Side-chain edits in a minibinder against a DUF3237 domain-containing protein

The binder covers a surface of the DUF3237 domain-containing protein that is made largely of loops, with a few strand residues and a helical stretch at one end. Nonpolar side chains lie among acidic ones here, and the loops offer backbone groups for hydrogen bonding. The structures are computed, and each effect comes from comparing predicted interfaces, with nothing measured.

Target sequence: MPTIGLDCELILDGTGYFLKPGSYQMQQPRLRRATPRADGGLAYVDLGPGKRTWQLVILCFNELTRYDGTPTGLTGQQYRDTLRASYLASTGSTVLYSDPIGATAVTVHIDNYRETVLDLHTQQLALATGGPLALSYEVTIELLEG

Starting binder, 65 residues: GKRLTNYVNNYSRLYLRLIKLVLKHADKFESEEAVVETVADIIDDFIKELEDIKEAYKKAPDYFN

Backbone model:
Amino acid sequence: MPTIGLDCELILDGTGYFLKPGSYQMQQPRLRRATPRADGGLAYVDLGPGKRTWQLVILCFNELTRYDGTPTGLTGQQYRDTLRASYLASTGSTVLYSDPIGATAVTVHIDNYRETVLDLHTQQLALATGGPLALSYEVTIELLEG
Amino acid sequence: GKRLTNYVNNYSRLYLRLIKLVLKHADKFESEEAVVETVADIIDDFIKELEDIKEAYKKAPDYFN
């Protein structure tokens, strides 16, 4: 089992991942019901805090290292494929998520999967060399507390 | 530092791998100029990423310790 702060920065669906620096965002809206007022404005009823949402950029690089300097043993493609498989397999359901702050794991929905190939201009070079692509990705996901 | 050092190392390995790949297969490019421009673009991307790491560190240094 991966350990946040040693092997990874977060755990999602049982796999440890690293975040792009500065990409962690969490939002928790205040739920309010607005009702019309006689003066044409709005009166608000405070319904309390809503569900948390996160936006994260996951690093799917070759040769990522743990914090002790040892390699994680996964390729960029393996990280990306695992993350995408979790996204696809969790249709209509939730997965466990432990964030970088290290609090108790929570169940989340994985929303809005988007990937960027960091070496896009060199993809054609990799194909021209006849070898398997060794692509590196940044994958943006949104999580909704379930 | 462990997080800061780890991020710098991870991005450095990424960009150095890309440069090495381009130079190893330079003969497959259209021209010597195309090789130079491709390497320069990779170096520009690396510089930009290091600046982003620097700014993230300045905003939240405790996170990177």

The binder's first helix supplies most of the interface, running from target Y67 and E9, past F61, to L125 and T129. Its second helix and closing loop lie against target K20 and P21. Every edit is made in the binder, and each candidate is built from the running best, initially the starting design.

The first candidate carries Y7F in the first helix. The tyrosine lies against target E9, L19, P21 and L59, hydrogen bonding to E9 and the L19 backbone. In silico, the variant's affinity is about on par with the running best. Phenylalanine keeps only the contacts with target E9 and P21, which suggests that the hydroxyl's bonds bring little net benefit. The edit is not kept.

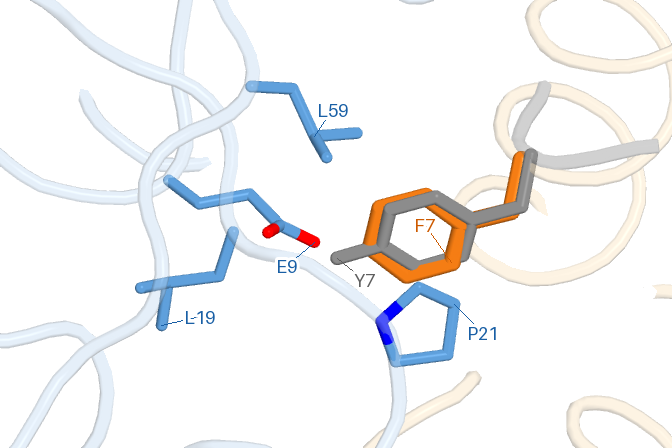
Y7F beside target E9, L19, P21 and L59, with the old side chain gray, the new one orange and target residues blue. Only one of the repeated predictions is pictured each time, with dashes for its possible hydrogen bonds; the description keeps to bonds found in a majority of the models.

V22A shortens a first-helix side chain that rests on target L125. Seemingly, the variant's predicted affinity is about the same as that of the running best. Alanine makes no lasting target contact, so the valine's contribution is probably small. The starting design stays.

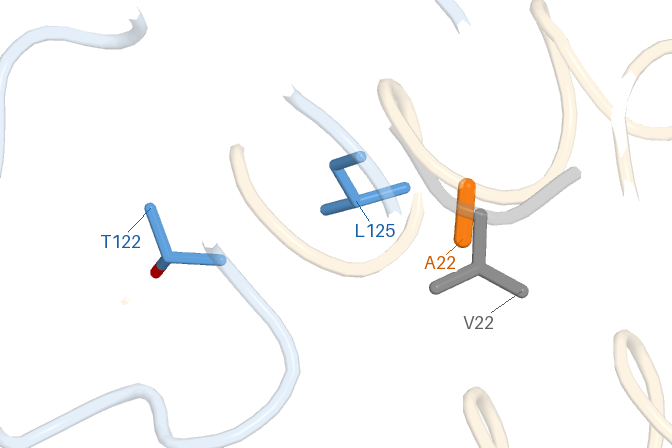
V22A with target T122 and L125.

The next candidate combines Y7F, N10I and V22Y. Besides the Y7 and V22 contacts already described, this involves binder N10, which touches target L64 and hydrogen bonds to the side chain and backbone of T65. Together, the edits yield a far looser predicted binder. The variant cannot be placed reliably on the target, so no contacts explain the loss. Y7F alone is tolerated, which points to the other edits or the combination.

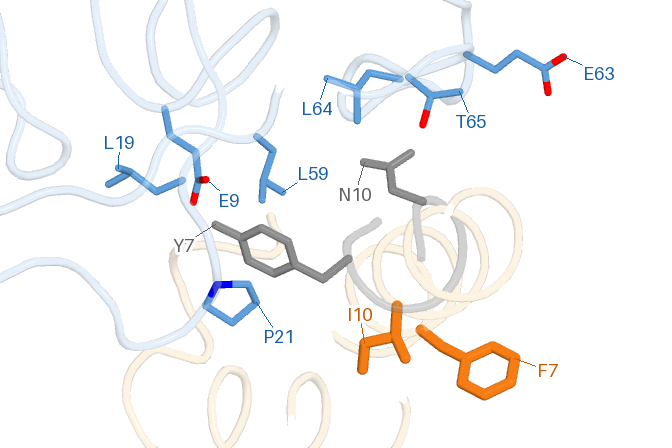
Y7F and N10I, laid onto the earlier design's pose, with target E9, L19, P21, L59, E63, L64 and T65.

L14K, R17M and F64R come together. In the first helix, L14 touches target F61 and R17 forms a salt bridge with target E63, while F64 in the closing loop meets target P21. In silico, affinity declines relative to the running best. The binding geometry is uncertain. Putting charges at two nonpolar contacts while removing a salt bridge could be costly, but the effects cannot be separated.

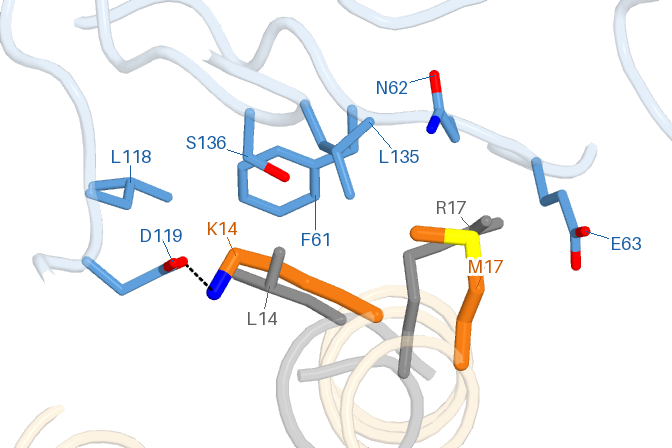
L14K and R17M among target residues including F61, E63, L118 and D119.

L14Y, H25E and I53V alter residues that touch target F61, T129 and P21, respectively, the last from the second helix. The variant's predicted affinity is lower than that of the running best. No dependable arrangement of the complex emerges, leaving the cause open, and the starting design stays.

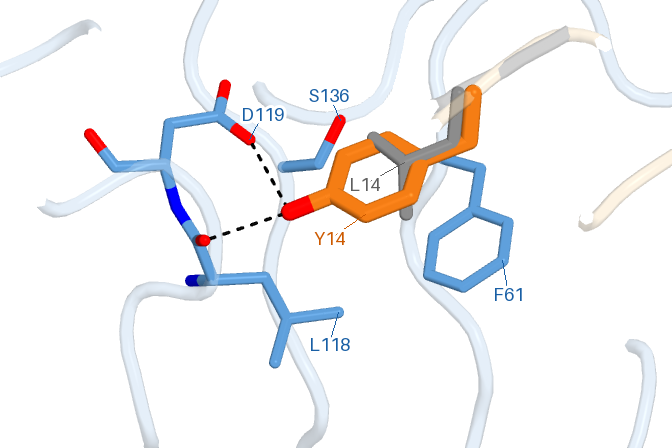
L14Y with target F61, L118, D119 and S136.

L18Q replaces a first-helix leucine that lies against target D119. Applied to this binder, it yields a far tighter predicted binder and is carried forward. Glutamine touches both D119 and T122 of the target. Binder H25 and K28 gain contact with target L125, although binder R17 loses its salt bridge to target E63. A polar amide probably suits the neighboring carboxylate and hydroxyl better than leucine, which shields them from water without offering a polar partner.

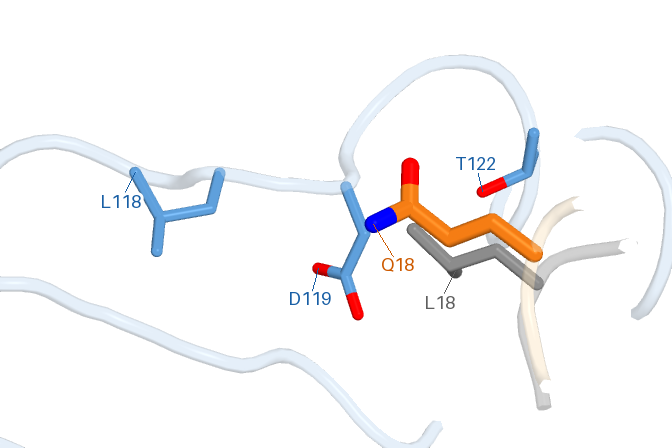
L18Q with target L118, D119 and T122.

The next candidate joins Y7F with L21E and Y63F. Binder Y7 and the closing loop's Y63 both hydrogen bond to target E9, and L21 in the first helix contacts target T122 and A126. Computed affinity declines relative to the running best. Both hydrogen bonds to target E9 disappear, binder F63 touches target I101, and binder E21 retains only target T122. Depriving E9 of both hydroxyls may matter, as may adding a negative charge near an acidic surface.

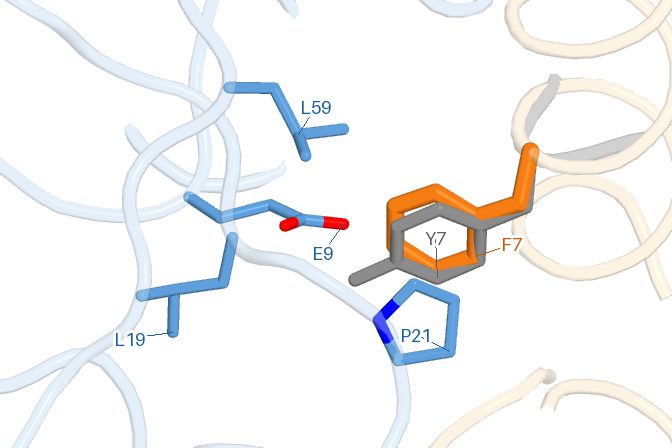
Y7F with target E9, L19, P21 and L59.

N6S changes an asparagine early in the first helix that leans on target Y67 and hydrogen bonds to the side chain and backbone of target T65. The variant's modelled affinity appears lower than that of the running best. Serine still touches Y67 but makes neither bond, probably because it is too short to span the gap to this target loop.

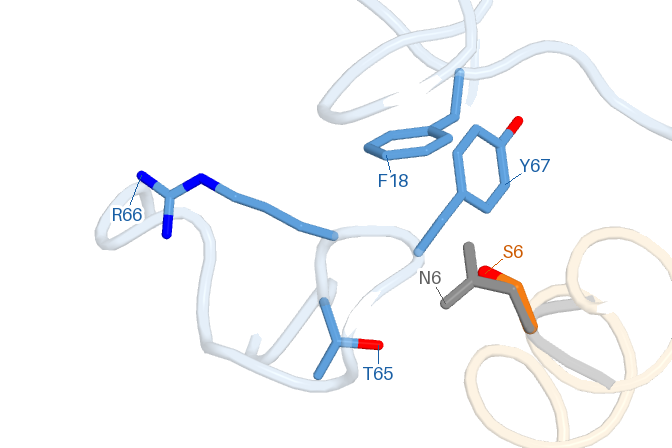
N6S with target F18, T65, R66 and Y67.

Y11L, L21W and T38L span both helices. Binder Y11 sits against target P21, L59 and F61 and hydrogen bonds to E138; binder L21 touches target T122 and A126, while T38 has no stable target contact. The edits yield a far looser binder in the prediction. Binder W21 reaches target T122 and L125, and L38 reaches target H121, but L11 holds no steady contact, and binder Y7 loses its bonds to target E9 and L19. Losing the central aromatic ring is a plausible cause, though no candidate isolates it.

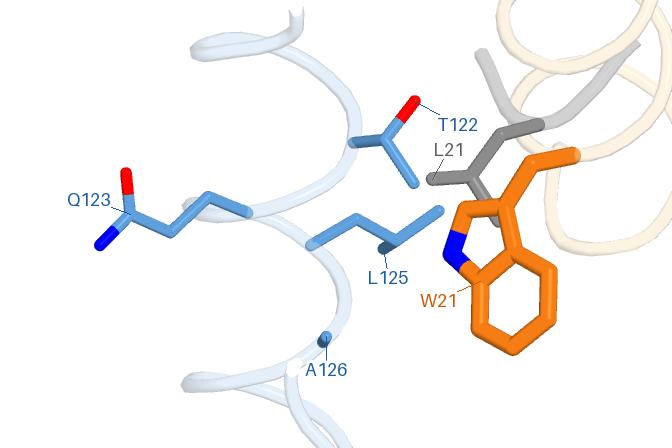
L21W with target T122, Q123, L125 and A126.

K28Q, E49D and F64W follow. K28, ending the first helix, touches target L125 and T129. E49, in the second, pairs with target K20 but lies near the like-charged target E138, and F64 rests on target P21. In silico, affinity improves over the running best, and all three edits are carried forward. Q28 only grazes the target, D49 loses the salt bridge while remaining near E138, and W64 stays on P21. Binder Y7 gains target F18, and binder Y11 loses its bond to E138. The larger ring may cover the proline better, but the contacts do not clearly explain the gain.

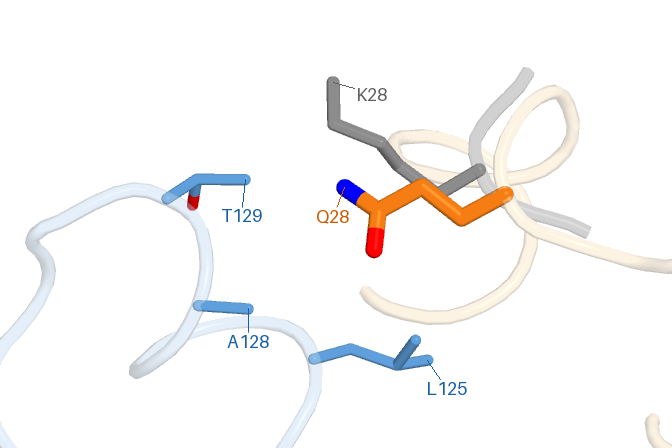
K28Q with target L125, A128 and T129.

N10V replaces the first-helix asparagine that touches target L64 and hydrogen bonds to T65. Seemingly, predicted affinity is about the same as that of the running best. Valine lies against target E63 and L64, binder L14 also reaches E63, and binder R17 gains a hydrogen bond to target S136. These contacts may offset the lost bonds to T65. The asparagine is retained.

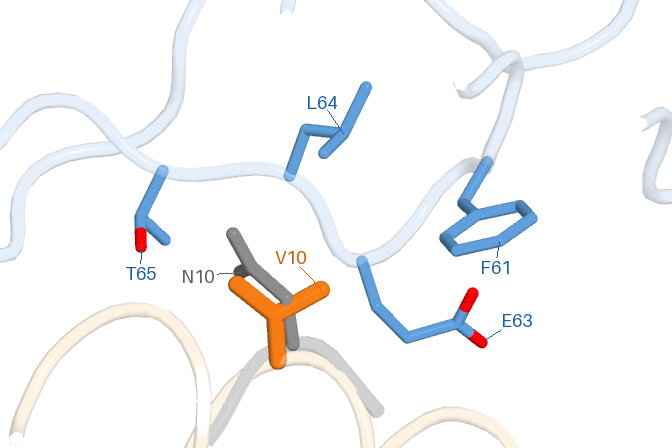
N10V with target F61, E63, L64 and T65.

Y7K replaces a tyrosine that now contacts target E9, F18, L19 and P21 and hydrogen bonds to the L19 backbone. The edit yields a tighter predicted binder, which becomes the running best. Lysine keeps the backbone bond and the P21 contact and forms a salt bridge with target E9, while binder R3 gives up its own. Since removing the tyrosine's hydroxyl earlier changes little, the gain likely comes from a well-placed positive charge.

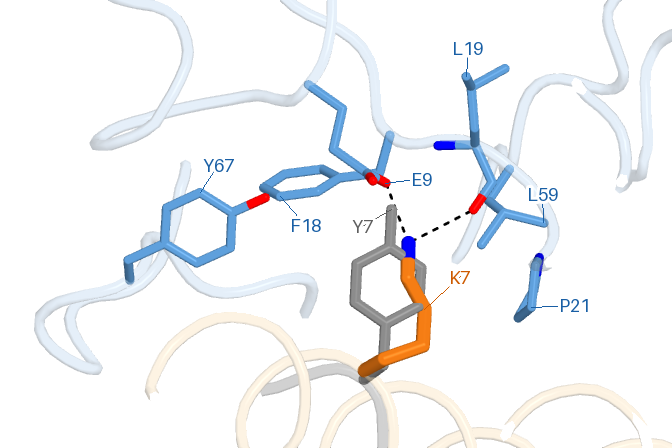
Y7K with target E9, F18, L19, P21, L59 and Y67.

I42M edits a second-helix residue with no persistent target contact. In silico, affinity is roughly level with the running best. Methionine just brushes target T122, and binder R13 loses a hydrogen bond to target T65. The position seems too peripheral for this exchange to matter, and the edit is not kept.

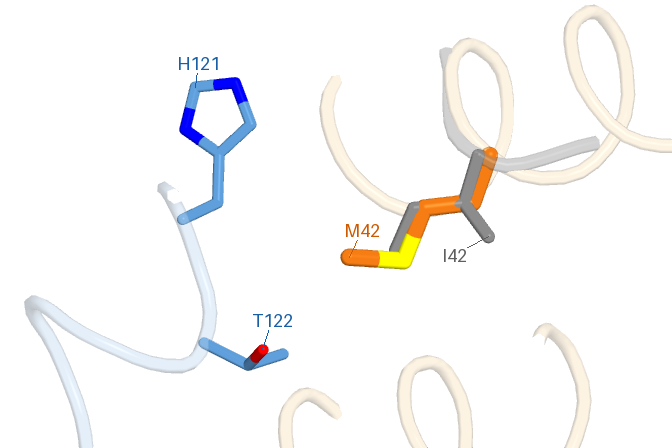
I42M with target H121 and T122.

N10Q lengthens the binder amide that meets target L64 and T65. The variant's predicted affinity is lower than that of the running best. Glutamine touches target F61 and L64 and keeps the bond to the T65 backbone, but loses the one to its side chain. Binder Y11 leaves target F61, binder N6 loses a bond to the target R66 backbone, and binder Y63 loses its bond to target E9. Because compact valine is tolerated here without any T65 bond, the likelier problem is extra length disturbing the neighbors.

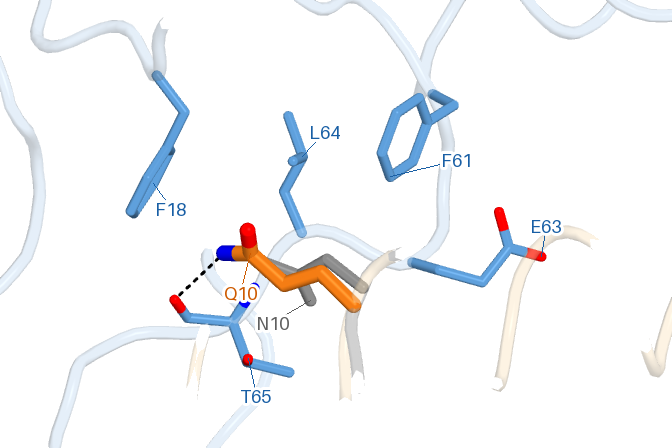
N10Q with target F18, F61, E63, L64 and T65.

E30P, D52E and P61R are made together. Binder E30 and P61 sit in loops without steady target contacts, and D52 in the second helix only skims target K20 and P21. The edits yield a far looser predicted binder. The new residues touch the target no more than the old, and binder Y63 loses its bond to target E9. Contacts hardly account for so large a drop; adding one proline and removing another may reshape the binder's loops.

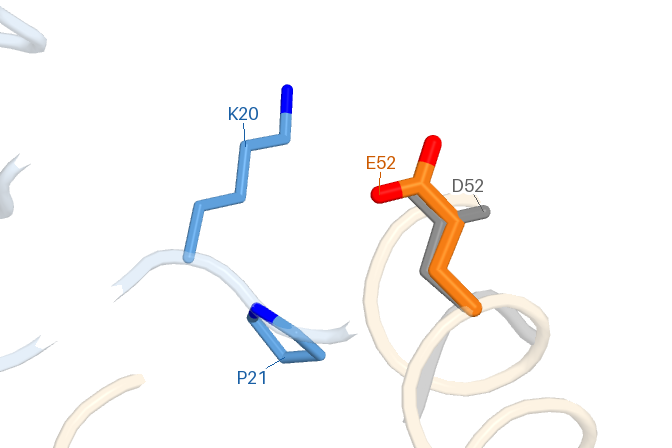
D52E with target K20 and P21.

D52W puts a large aromatic group in place of the same aspartate at the edge of target K20 and P21. In silico, affinity declines relative to the running best. Tryptophan makes only glancing contact with P21, and the bond from binder Y63 to target E9 is again absent. A short side chain here may help the closing loop stay in position.

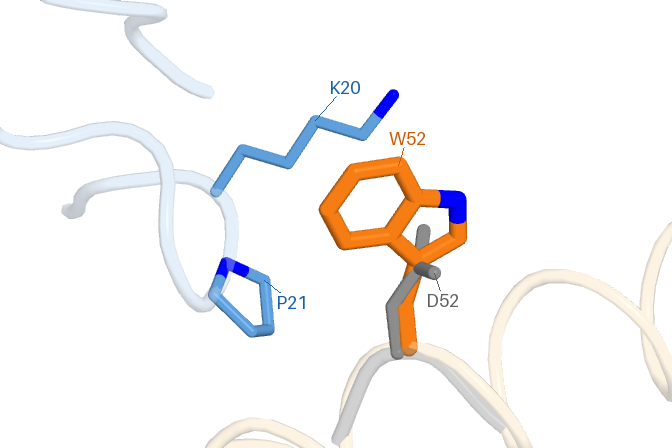
D52W with target K20 and P21.

The best design overall carries Y7K, L18Q, K28Q, E49D and F64W. It is predicted to bind far better than the starting design, with a confidently modelled interface.

Final sequence: GKRLTNKVNNYSRLYLRQIKLVLKHADQFESEEAVVETVADIIDDFIKDLEDIKEAYKKAPDYWN

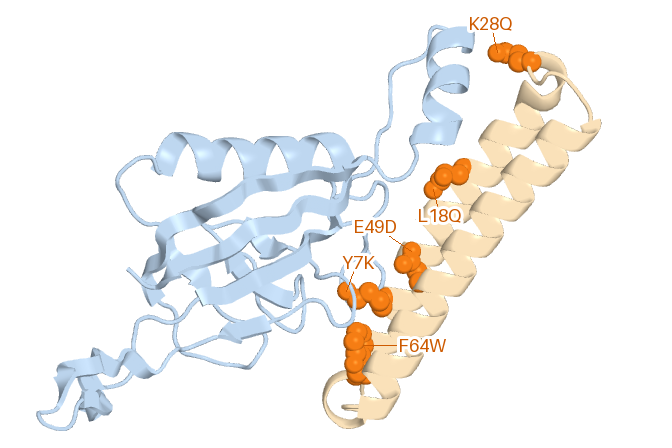
The whole final complex, with the target pale blue, the binder pale orange and side chains that differ from the start as orange spheres.

Against this target, the predictions favor a helix that gives the acidic residues polar partners. The clearest preferences are glutamine at binder position 18, beside target D119 and T122, and lysine at position 7, joining target E9 to the L19 backbone. Along the target's T65 loop, they favor asparagine over serine at binder position 6 and a compact residue, asparagine or valine, at position 10.

The nonpolar contacts rest on binder Y11 and L14 against target F61, and on binder I53 and W64 against target P21, although these positions are tested only in combinations. Binder Y63 also seems worth keeping, since every candidate that loses its bond to target E9 is predicted to bind less well. The predictions weigh against a longer side chain at binder position 10 or a bulky one at 52 and, less certainly, against charges at positions 14 and 64, loss of the ring at 11, and proline changes in the binder's loops.